# Side-chain swaps in a nanobody against PriX

The starting design was a 125-residue nanobody modelled against the N-terminal helices of PriX, a noncatalytic DNA primase subunit from Thermoprotei. Structures and binding outcomes alike came from computed predictions, not from measurements.

Target sequence: MSEEKDVLKDLLMNCSNDYNEKCIEVIDRFLEEVKEKISVKVKVKIDVRERYKWVEKIIDKGLPDGRKRFILKVLTPYLVNVLSLSDEEAFERLKEFIDNSCKNFNNCEKIYDSWLRGDIRRVRSKGLKPSKLDNLDEDLKEIIRKIIS

Starting binder: QVQLVESGGGSVQAGGSLRLSCAASGQTLSGFIVGWFRQAPGKEREGVAALLDLIDLTYYADSVKGRFTVSLDNAKNTVYLQMNSLKPEDTALYYCAANDVLALMGGQPNGFDYWGQGTQVTVSA

Modelled complex:
Amino acid sequence: MSEEKDVLKDLLMNCSNDYNEKCIEVIDRFLEEVKEKISVKVKVKIDVRERYKWVEKIIDKGLPDGRKRFILKVLTPYLVNVLSLSDEEAFERLKEFIDNSCKNFNNCEKIYDSWLRGDIRRVRSKGLKPSKLDNLDEDLKEIIRKIIS
Amino acid sequence: QVQLVESGGGSVQAGGSLRLSCAASGQTLSGFIVGWFRQAPGKEREGVAALLDLIDLTYYADSVKGRFTVSLDNAKNTVYLQMNSLKPEDTALYYCAANDVLALMGGQPNGFDYWGQGTQVTVSA
Repeated sequence: MSEEKDVLKDLLMNCSNDYNEKCIEVIDRFLEEVKEKISVKVKVKIDVRERYKWVEKIIDKGLPDGRKRFILKVLTPYLVNVLSLSDEEAFERLKEFIDNSCKNFNNCEKIYDSWLRGDIRRVRSKGLKPSKLDNLDEDLKEIIRKIIS
Repeated sequence: QVQLVESGGGSVQAGGSLRLSCAASGQTLSGFIVGWFRQAPGKEREGVAALLDLIDLTYYADSVKGRFTVSLDNAKNTVYLQMNSLKPEDTALYYCAANDVLALMGGQPNGFDYWGQGTQVTVSA
């Protein structure tokens, strides 16, 4: 007997066609009913973005060494199980990281698409979370710290 | 910007099952309200099911409750409508539609901004 279920009904009934005053009223009532729950989820997404800002910086800059270790331990788990990206979205972000590693650090050895897609499947099926920076191999950690400093 | 593509429509005898898919590209659907609508010839378009995965909300129209199930596969960024125990009155062109909850909260109070092209479901007696 949730009032939230009634509001979804009203959205379907009043917002299925062109925008109108009834649809506006229903949207306003829906937002009023769920805004607290939604605001909490949005705040968590903002906090996640700040916590993983260093990962985004590494995607942007690439790595001179350790690409596969970073992908397996950090990047794919972050894309799939923290950001909840689709397989294709995650794949495109992985390619971006690989391309930037080549462009910025001449680290251009081929990583096959099938290996990347296999990693996405592995990470999703097992629910793997990204390793913390401090838990990475010492050499990889040092490389990353120099890039994000 | 999201693009929605429906699939899985077809012809089936009464009592049968079909699963419709709504594959999204551009953004993940977990933050979107997703609705399934249908329109039979000579009738107005009606909503049949809705999902807001972010806060675990679902809704089903009385005419389909217990027979249809909406779900989201985050891995494939695809919303499904599983339709069981189909009846001839379920015959219609089915659409998925979506809107970003953050856009709604930001004061852009449009209804459903993104629509698929539709997929036909035909249920014979």

The binder's CDR2 loop lay against target Leu8, Leu12, Phe30, Val34 and Ile38, while CDR3 reached target Cys15, Ile27, Leu31, Ile38 and Val42. Binder Ile33 in CDR1 also met target Phe30, and framework residues Phe37, Arg45 and Trp115 gathered around target Ser16.

Each variant was built on, and compared with, the best design so far, called the incumbent. Residues below belong to the binder unless marked as the target's.

## Phe112→Tyr

The Phe112→Tyr variant was predicted to bind more weakly than the incumbent. Phe112 in CDR3 had rested against target Cys15. The added hydroxyl may have been awkward to bury there, but the variant could not be placed reliably, so its contacts were unknown.

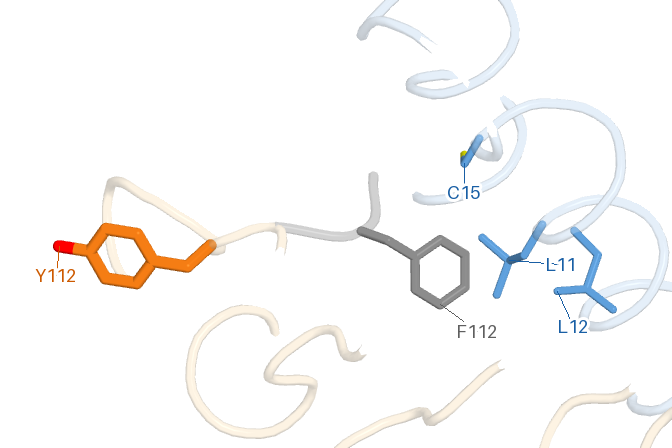
Phe112→Tyr overlaid on the earlier pose, with the old side chain gray, the new one orange, and target Leu11, Leu12 and Cys15 blue. Only one of the repeated predictions is pictured each time, with dashes for its possible hydrogen bonds; the discussion ignores those that don't recur across predictions.

## Phe112→Arg

The computed binding verdict for Phe112→Arg was a decline. Again no dependable pose emerged. A flexible, charged side chain was probably a poor substitute for a nonpolar ring beside target Cys15, and Phe112 stayed.

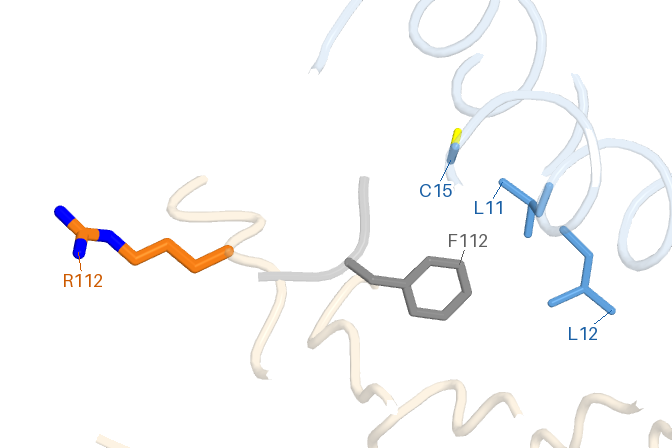
Phe112→Arg overlaid on the earlier pose, with target Leu11, Leu12 and Cys15.

## Leu57→Trp

The predicted affinity with Leu57→Trp far exceeded the incumbent's, and the swap was kept. Leu57 in CDR2 had touched target Glu4 and Leu8. The pose shifted, and tryptophan met target Glu3, Lys5 and Val7 along with target Phe30, Glu33, Val34 and Lys37.

The broad indole probably helped by bridging the target's N-terminal segment and the helix carrying its Phe30. Elsewhere, Arg45 gained a hydrogen bond to target Asn17, while Ile55 and Val101 left target Ile38.

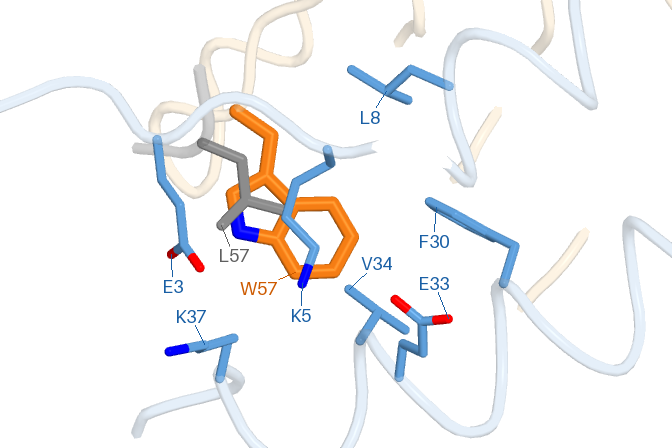
Leu57→Trp with target Glu3, Lys5, Leu8, Phe30, Glu33, Val34 and Lys37.

## Leu52→Phe

The Leu52→Phe variant's modelled binding was on par with the incumbent's. This CDR2 position kept target Phe30 and added target Val34, but Asp56 lost its hydrogen bond to the backbone of target Ser2, and Leu104 left target Phe30. Gains and losses may have cancelled, and leucine was retained.

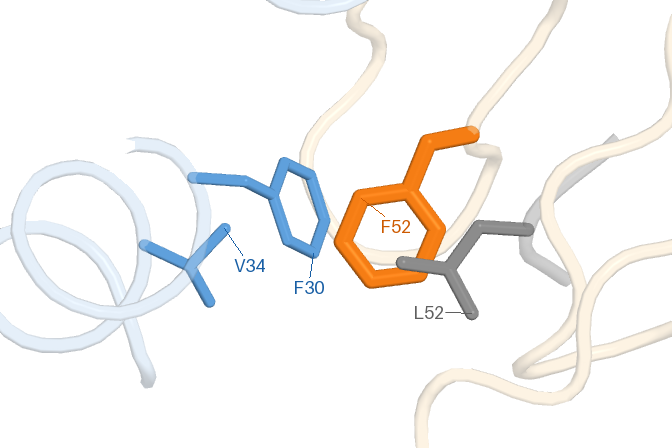
Leu52→Phe with target Phe30 and Val34.

## Thr58→Ser

With Thr58→Ser, predicted binding worsened. Both residues made backbone hydrogen bonds from CDR2 to target Glu3 and Lys5. Serine added a hydrogen bond to target Ser2, while Trp57 lost touch with target Glu3. Threonine's branched side chain may have supported this extended stretch better.

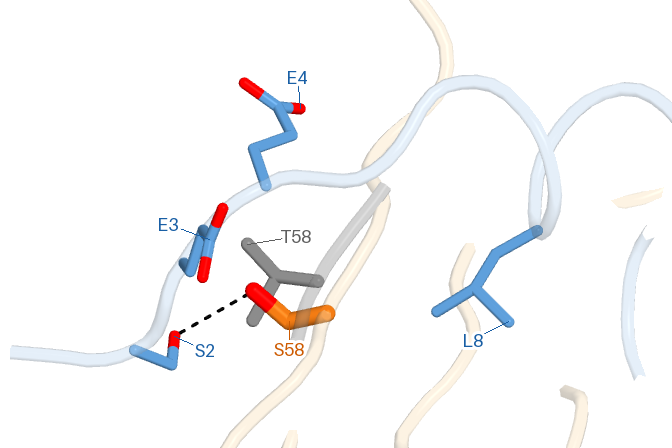
Thr58→Ser with target Ser2, Glu3, Glu4 and Leu8.

## Thr58→Lys

The affinity expected from Thr58→Lys trailed the incumbent's. Lysine preserved the backbone pairing and leaned on target Ser2, but formed no salt bridge with the acidic residues nearby. Met105 also lost target Ile46. The added charge apparently earned nothing, and threonine stayed.

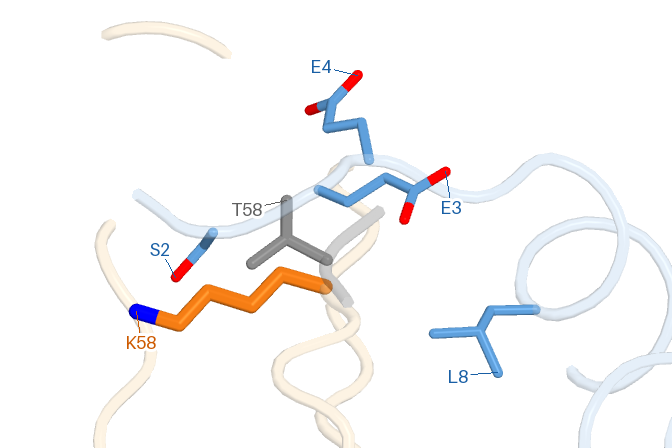
Lysine replacing Thr58, beside target Ser2, Glu3, Glu4 and Leu8.

## Ile33→Met

The Ile33→Met variant was modelled as a weaker binder than the incumbent. Isoleucine had spanned target Leu8 and Phe30, whereas methionine lay along target Leu8, Leu11 and Leu12. Leu104 also parted from target Phe30. Linking both helices may have mattered more than covering one more fully.

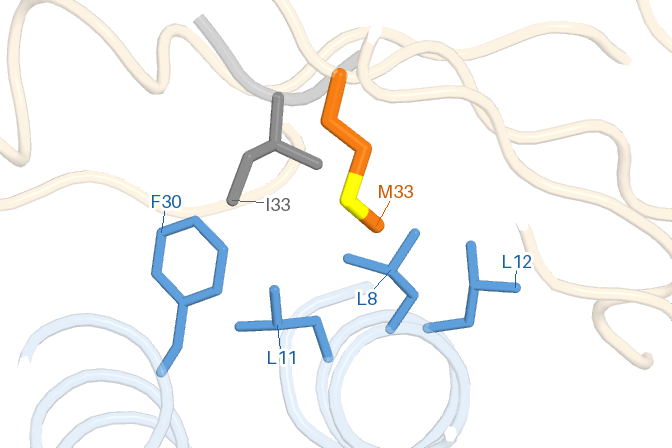
Ile33→Met with target Leu8, Leu11, Leu12 and Phe30.

## Ile33→Ser, Asp56→Ser and Phe112→Tyr

For Ile33→Ser, Asp56→Ser and Phe112→Tyr together, the computed verdict was poorer binding. Ser33 only grazed target Leu8 and Leu11 and no longer reached target Phe30. Ser56 in CDR2 kept the backbone bond to target Glu3 but released target Ser2.

Tyr112 could be placed this time: it kept phenylalanine's contacts with target Leu11, Leu12 and Ser16 and the backbone bond to target Cys15, but lost the packing against that cysteine. Any of these losses could have contributed.

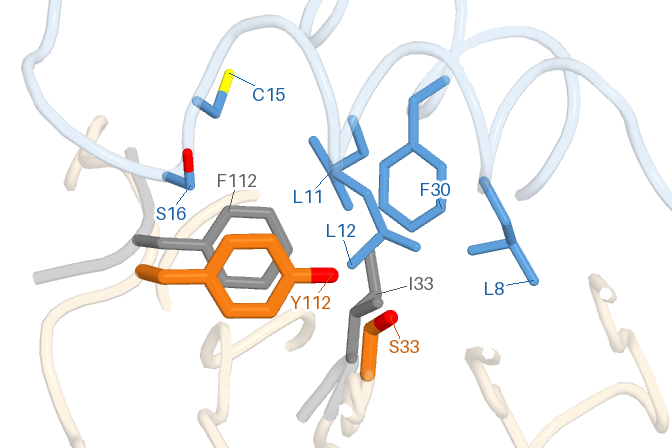
Phe112→Tyr and Ile33→Ser with target Leu8, Leu11, Leu12, Cys15, Ser16 and Phe30.

## Leu54→Ile

Predicted affinity with Leu54→Ile fell below the incumbent's. This CDR2 residue held on to target Val42 and traded target Lys45 for Ile46, while Thr28 and Ser30 gained contacts with target Arg49. The contacts did not explain the decline.

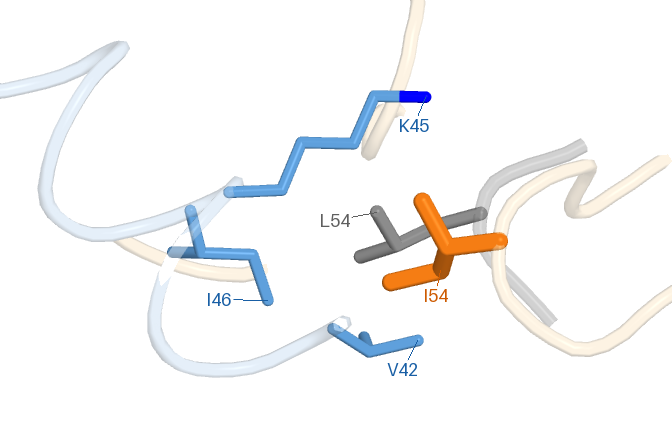
Leu54→Ile with target Val42, Lys45 and Ile46.

## Gly26→Ala

The Gly26→Ala variant's computed binding was weaker than the incumbent's. Gly26 in CDR1 had only skimmed target Glu56 and Asp60, and alanine skimmed the latter alone. Farther away, Asp56 lost target Ser2 and Trp57 lost target Val7. Glycine permits backbone shapes that alanine resists, so the effect may have been indirect.

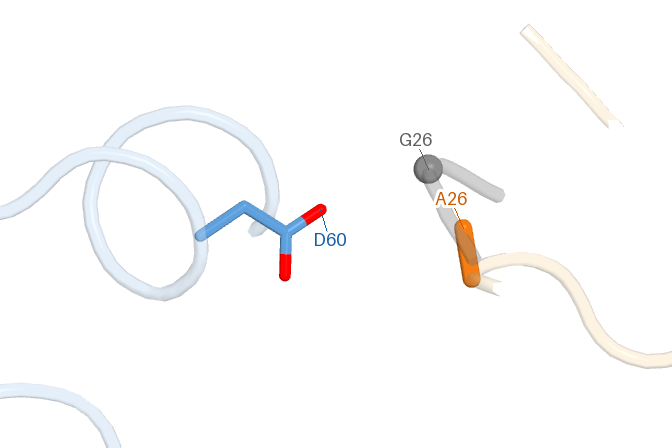
Gly26→Ala with target Asp60.

## Val101→Ile, Asn110→Glu and Phe112→Ala

With Val101→Ile, Asn110→Glu and Phe112→Ala, all in CDR3, predicted binding worsened sharply. Val101 had touched target Phe30, Asn110 had brushed target Tyr19 and Ile27, and Phe112 had covered target Leu11, Leu12, Cys15 and Ser16. The variant had no reliable placement. Removing the ring was a plausible cause, though it was not tested alone.

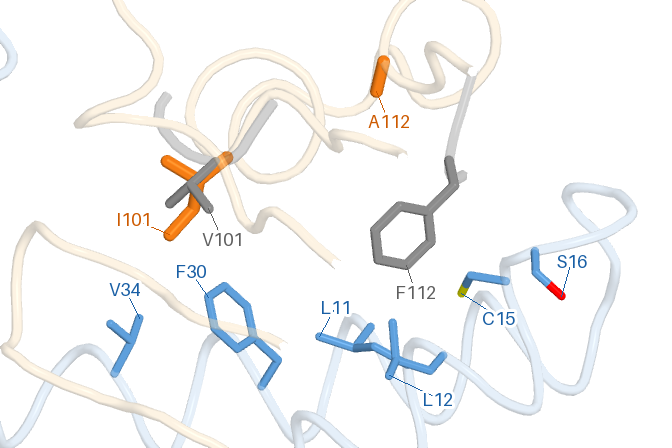
Phe112→Ala and Val101→Ile overlaid on the earlier pose, with target Leu11, Leu12, Cys15, Ser16, Phe30 and Val34.

## Asn99→Ile

The modelled affinity with Asn99→Ile surpassed the incumbent's, and the swap joined Trp57. Asn99 in CDR3 had made no consistent contact, whereas isoleucine settled against target Leu11. Giving that leucine a nonpolar partner probably outweighed the loss of contact between Leu104 and target Phe30.

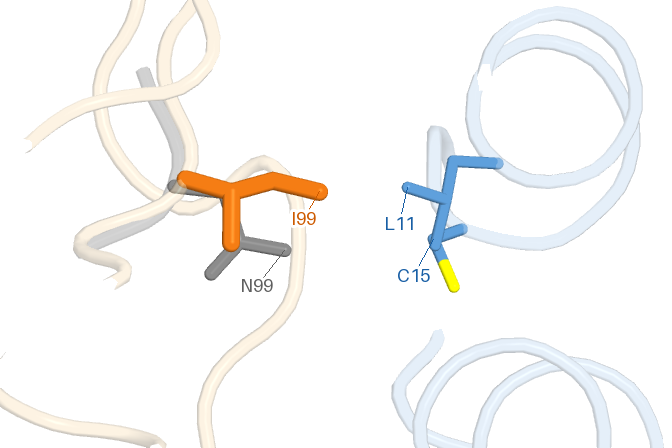
Asn99→Ile with target Leu11 and Cys15.

## Leu102→Tyr, Asn110→Glu and Phe112→Glu

The variant carrying Leu102→Tyr, Asn110→Glu and Phe112→Glu was predicted to bind far more weakly than the incumbent. In CDR3, Leu102 had lain against target Ile46 and Arg49, while Asn110 sat at the fringe. No trustworthy pose was found. A carboxylate where Phe112 had met the target's leucines was probably costly, but the swaps could not be judged separately.

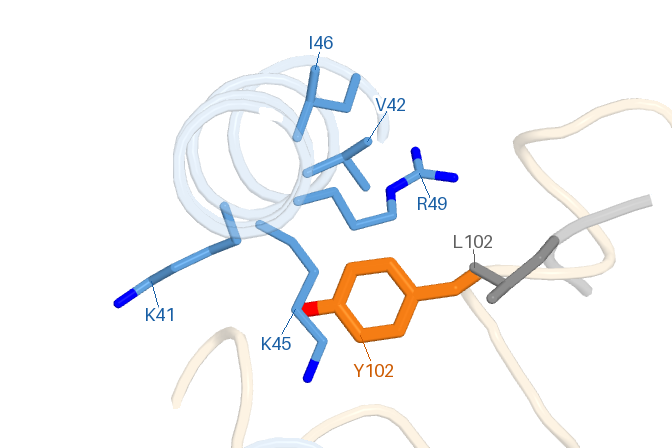
Leu102→Tyr with target Lys41, Val42, Lys45, Ile46 and Arg49.

## Gly31→Asn, Ile55→Val and Thr58→Val

The computed verdict on Gly31→Asn, Ile55→Val and Thr58→Val was improved binding, and all three were carried forward. Position 31 in CDR1 stayed marginal, grazing target Lys45 instead of Arg49. Val55 in CDR2 kept isoleucine's contacts with target Val34 and Lys37.

Val58 retained the backbone pairing and added packing against target Ser2 and Glu4. Asp56 gained a hydrogen bond to target Ser2 while leaving target Met1. Valine, branched like threonine but nonpolar, may have suited this stretch, although no variant isolated its contribution.

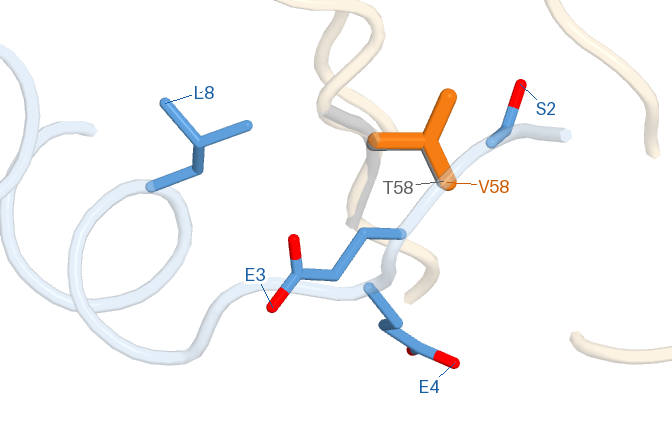
Thr58→Val with target Ser2, Glu3, Glu4 and Leu8, the old binder overlaid on the new pose.

## Gly35→Ser, Ala50→Leu and Asp100→Val

The affinity expected from Gly35→Ser, Ala50→Leu and Asp100→Val lagged far behind the incumbent's. Position 35 in CDR1 lost its faint touch on target Leu12. Leu50 in CDR2 met target Leu8 and Leu12, as alanine had. Val100 in CDR3 gave up the salt bridge to target Arg49, and Gln27 lost its hydrogen bond to the same arginine. Those polar losses, crowding at position 50, or both could have been responsible.

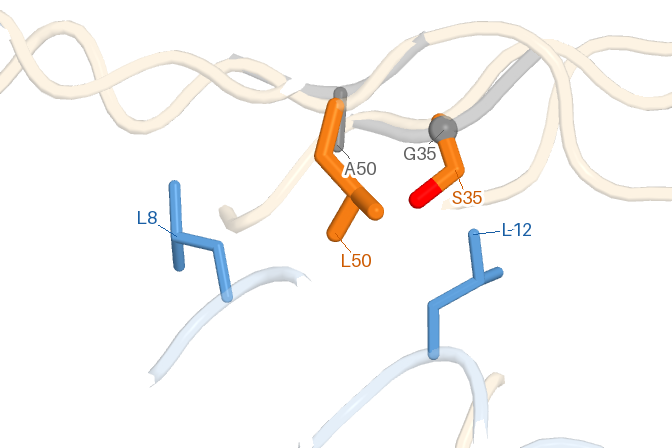
Ala50→Leu and Gly35→Ser with target Leu8 and Leu12, the old binder overlaid on the new pose.

## Leu52→Trp, Asp100→Gly and Pro109→Asp

The variant with Leu52→Trp, Asp100→Gly and Pro109→Asp had much weaker modelled binding than the incumbent. Trp52 spread from target Phe30 to Val34 and Val42, perhaps displacing Val55, which lost target Val34 and Lys37. Asp109 in CDR3 stayed against target Tyr19 and added a backbone hydrogen bond to it. Positions 100 and 27 again lost target Arg49, which suggested, without proving, that Asp100 mattered.

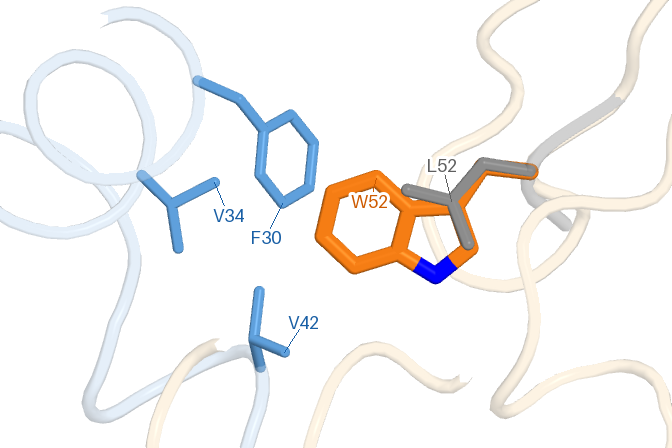
Leu52→Trp with target Phe30, Val34 and Val42, the old binder overlaid on the new pose.

## Val58→Leu

With Val58→Leu, predicted binding held steady, and valine stayed. Leucine kept the backbone bonds and the contact with target Ser2 but missed target Glu4, while Trp57 lost target Glu3. Neither lost contact therefore seemed essential.

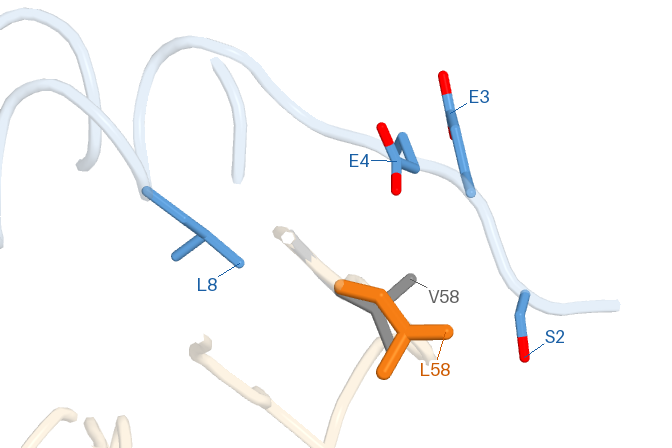
Val58→Leu with target Ser2, Glu3, Glu4 and Leu8.

## Gly31→Asn, Ile55→Val, Leu57→Trp, Thr58→Val and Asn99→Ile combined

The best design carried these five swaps. Its interface was confidently modelled, and it was predicted to bind far better than the starting design.

Final binder: QVQLVESGGGSVQAGGSLRLSCAASGQTLSNFIVGWFRQAPGKEREGVAALLDLVDWVYYADSVKGRFTVSLDNAKNTVYLQMNSLKPEDTALYYCAAIDVLALMGGQPNGFDYWGQGTQVTVSA

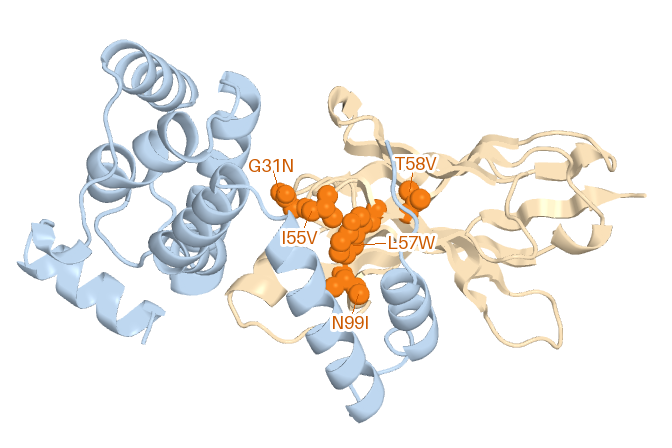
The whole final complex, with the target pale blue, the binder pale orange, and side chains that differ from the start as orange spheres.

The predictions favored nonpolar coverage of the target's helices. The clearest gain came from tryptophan at 57, spanning the target's N-terminal segment and its Phe30–Lys37 stretch, followed by isoleucine at 99 against target Leu11. Isoleucine was preferred at 33, between target Leu8 and Phe30, as was phenylalanine at 112, beside target Leu11, Leu12 and Cys15.

Around that core, the favored design paired the backbone of residues 56 and 58 with target Glu3 and Lys5, with valine or leucine serving about equally at 58. It also kept polar links from Asp56 to target Ser2, Arg45 to target Ser16 and Asn17, Lys65 to target Glu4, and Asp100 and Gln27 to target Arg49.

The predictions disfavored every tested replacement of Phe112 or Ile33, serine or lysine at 58, isoleucine at 54 and alanine at 26. Removing Asp100, or placing leucine at 50 or tryptophan at 52, looked risky, though only combined swaps tested these. Extra contacts alone were a poor guide: added bulk paid off at 57, but brought no predicted gain at 52, where other contacts gave way.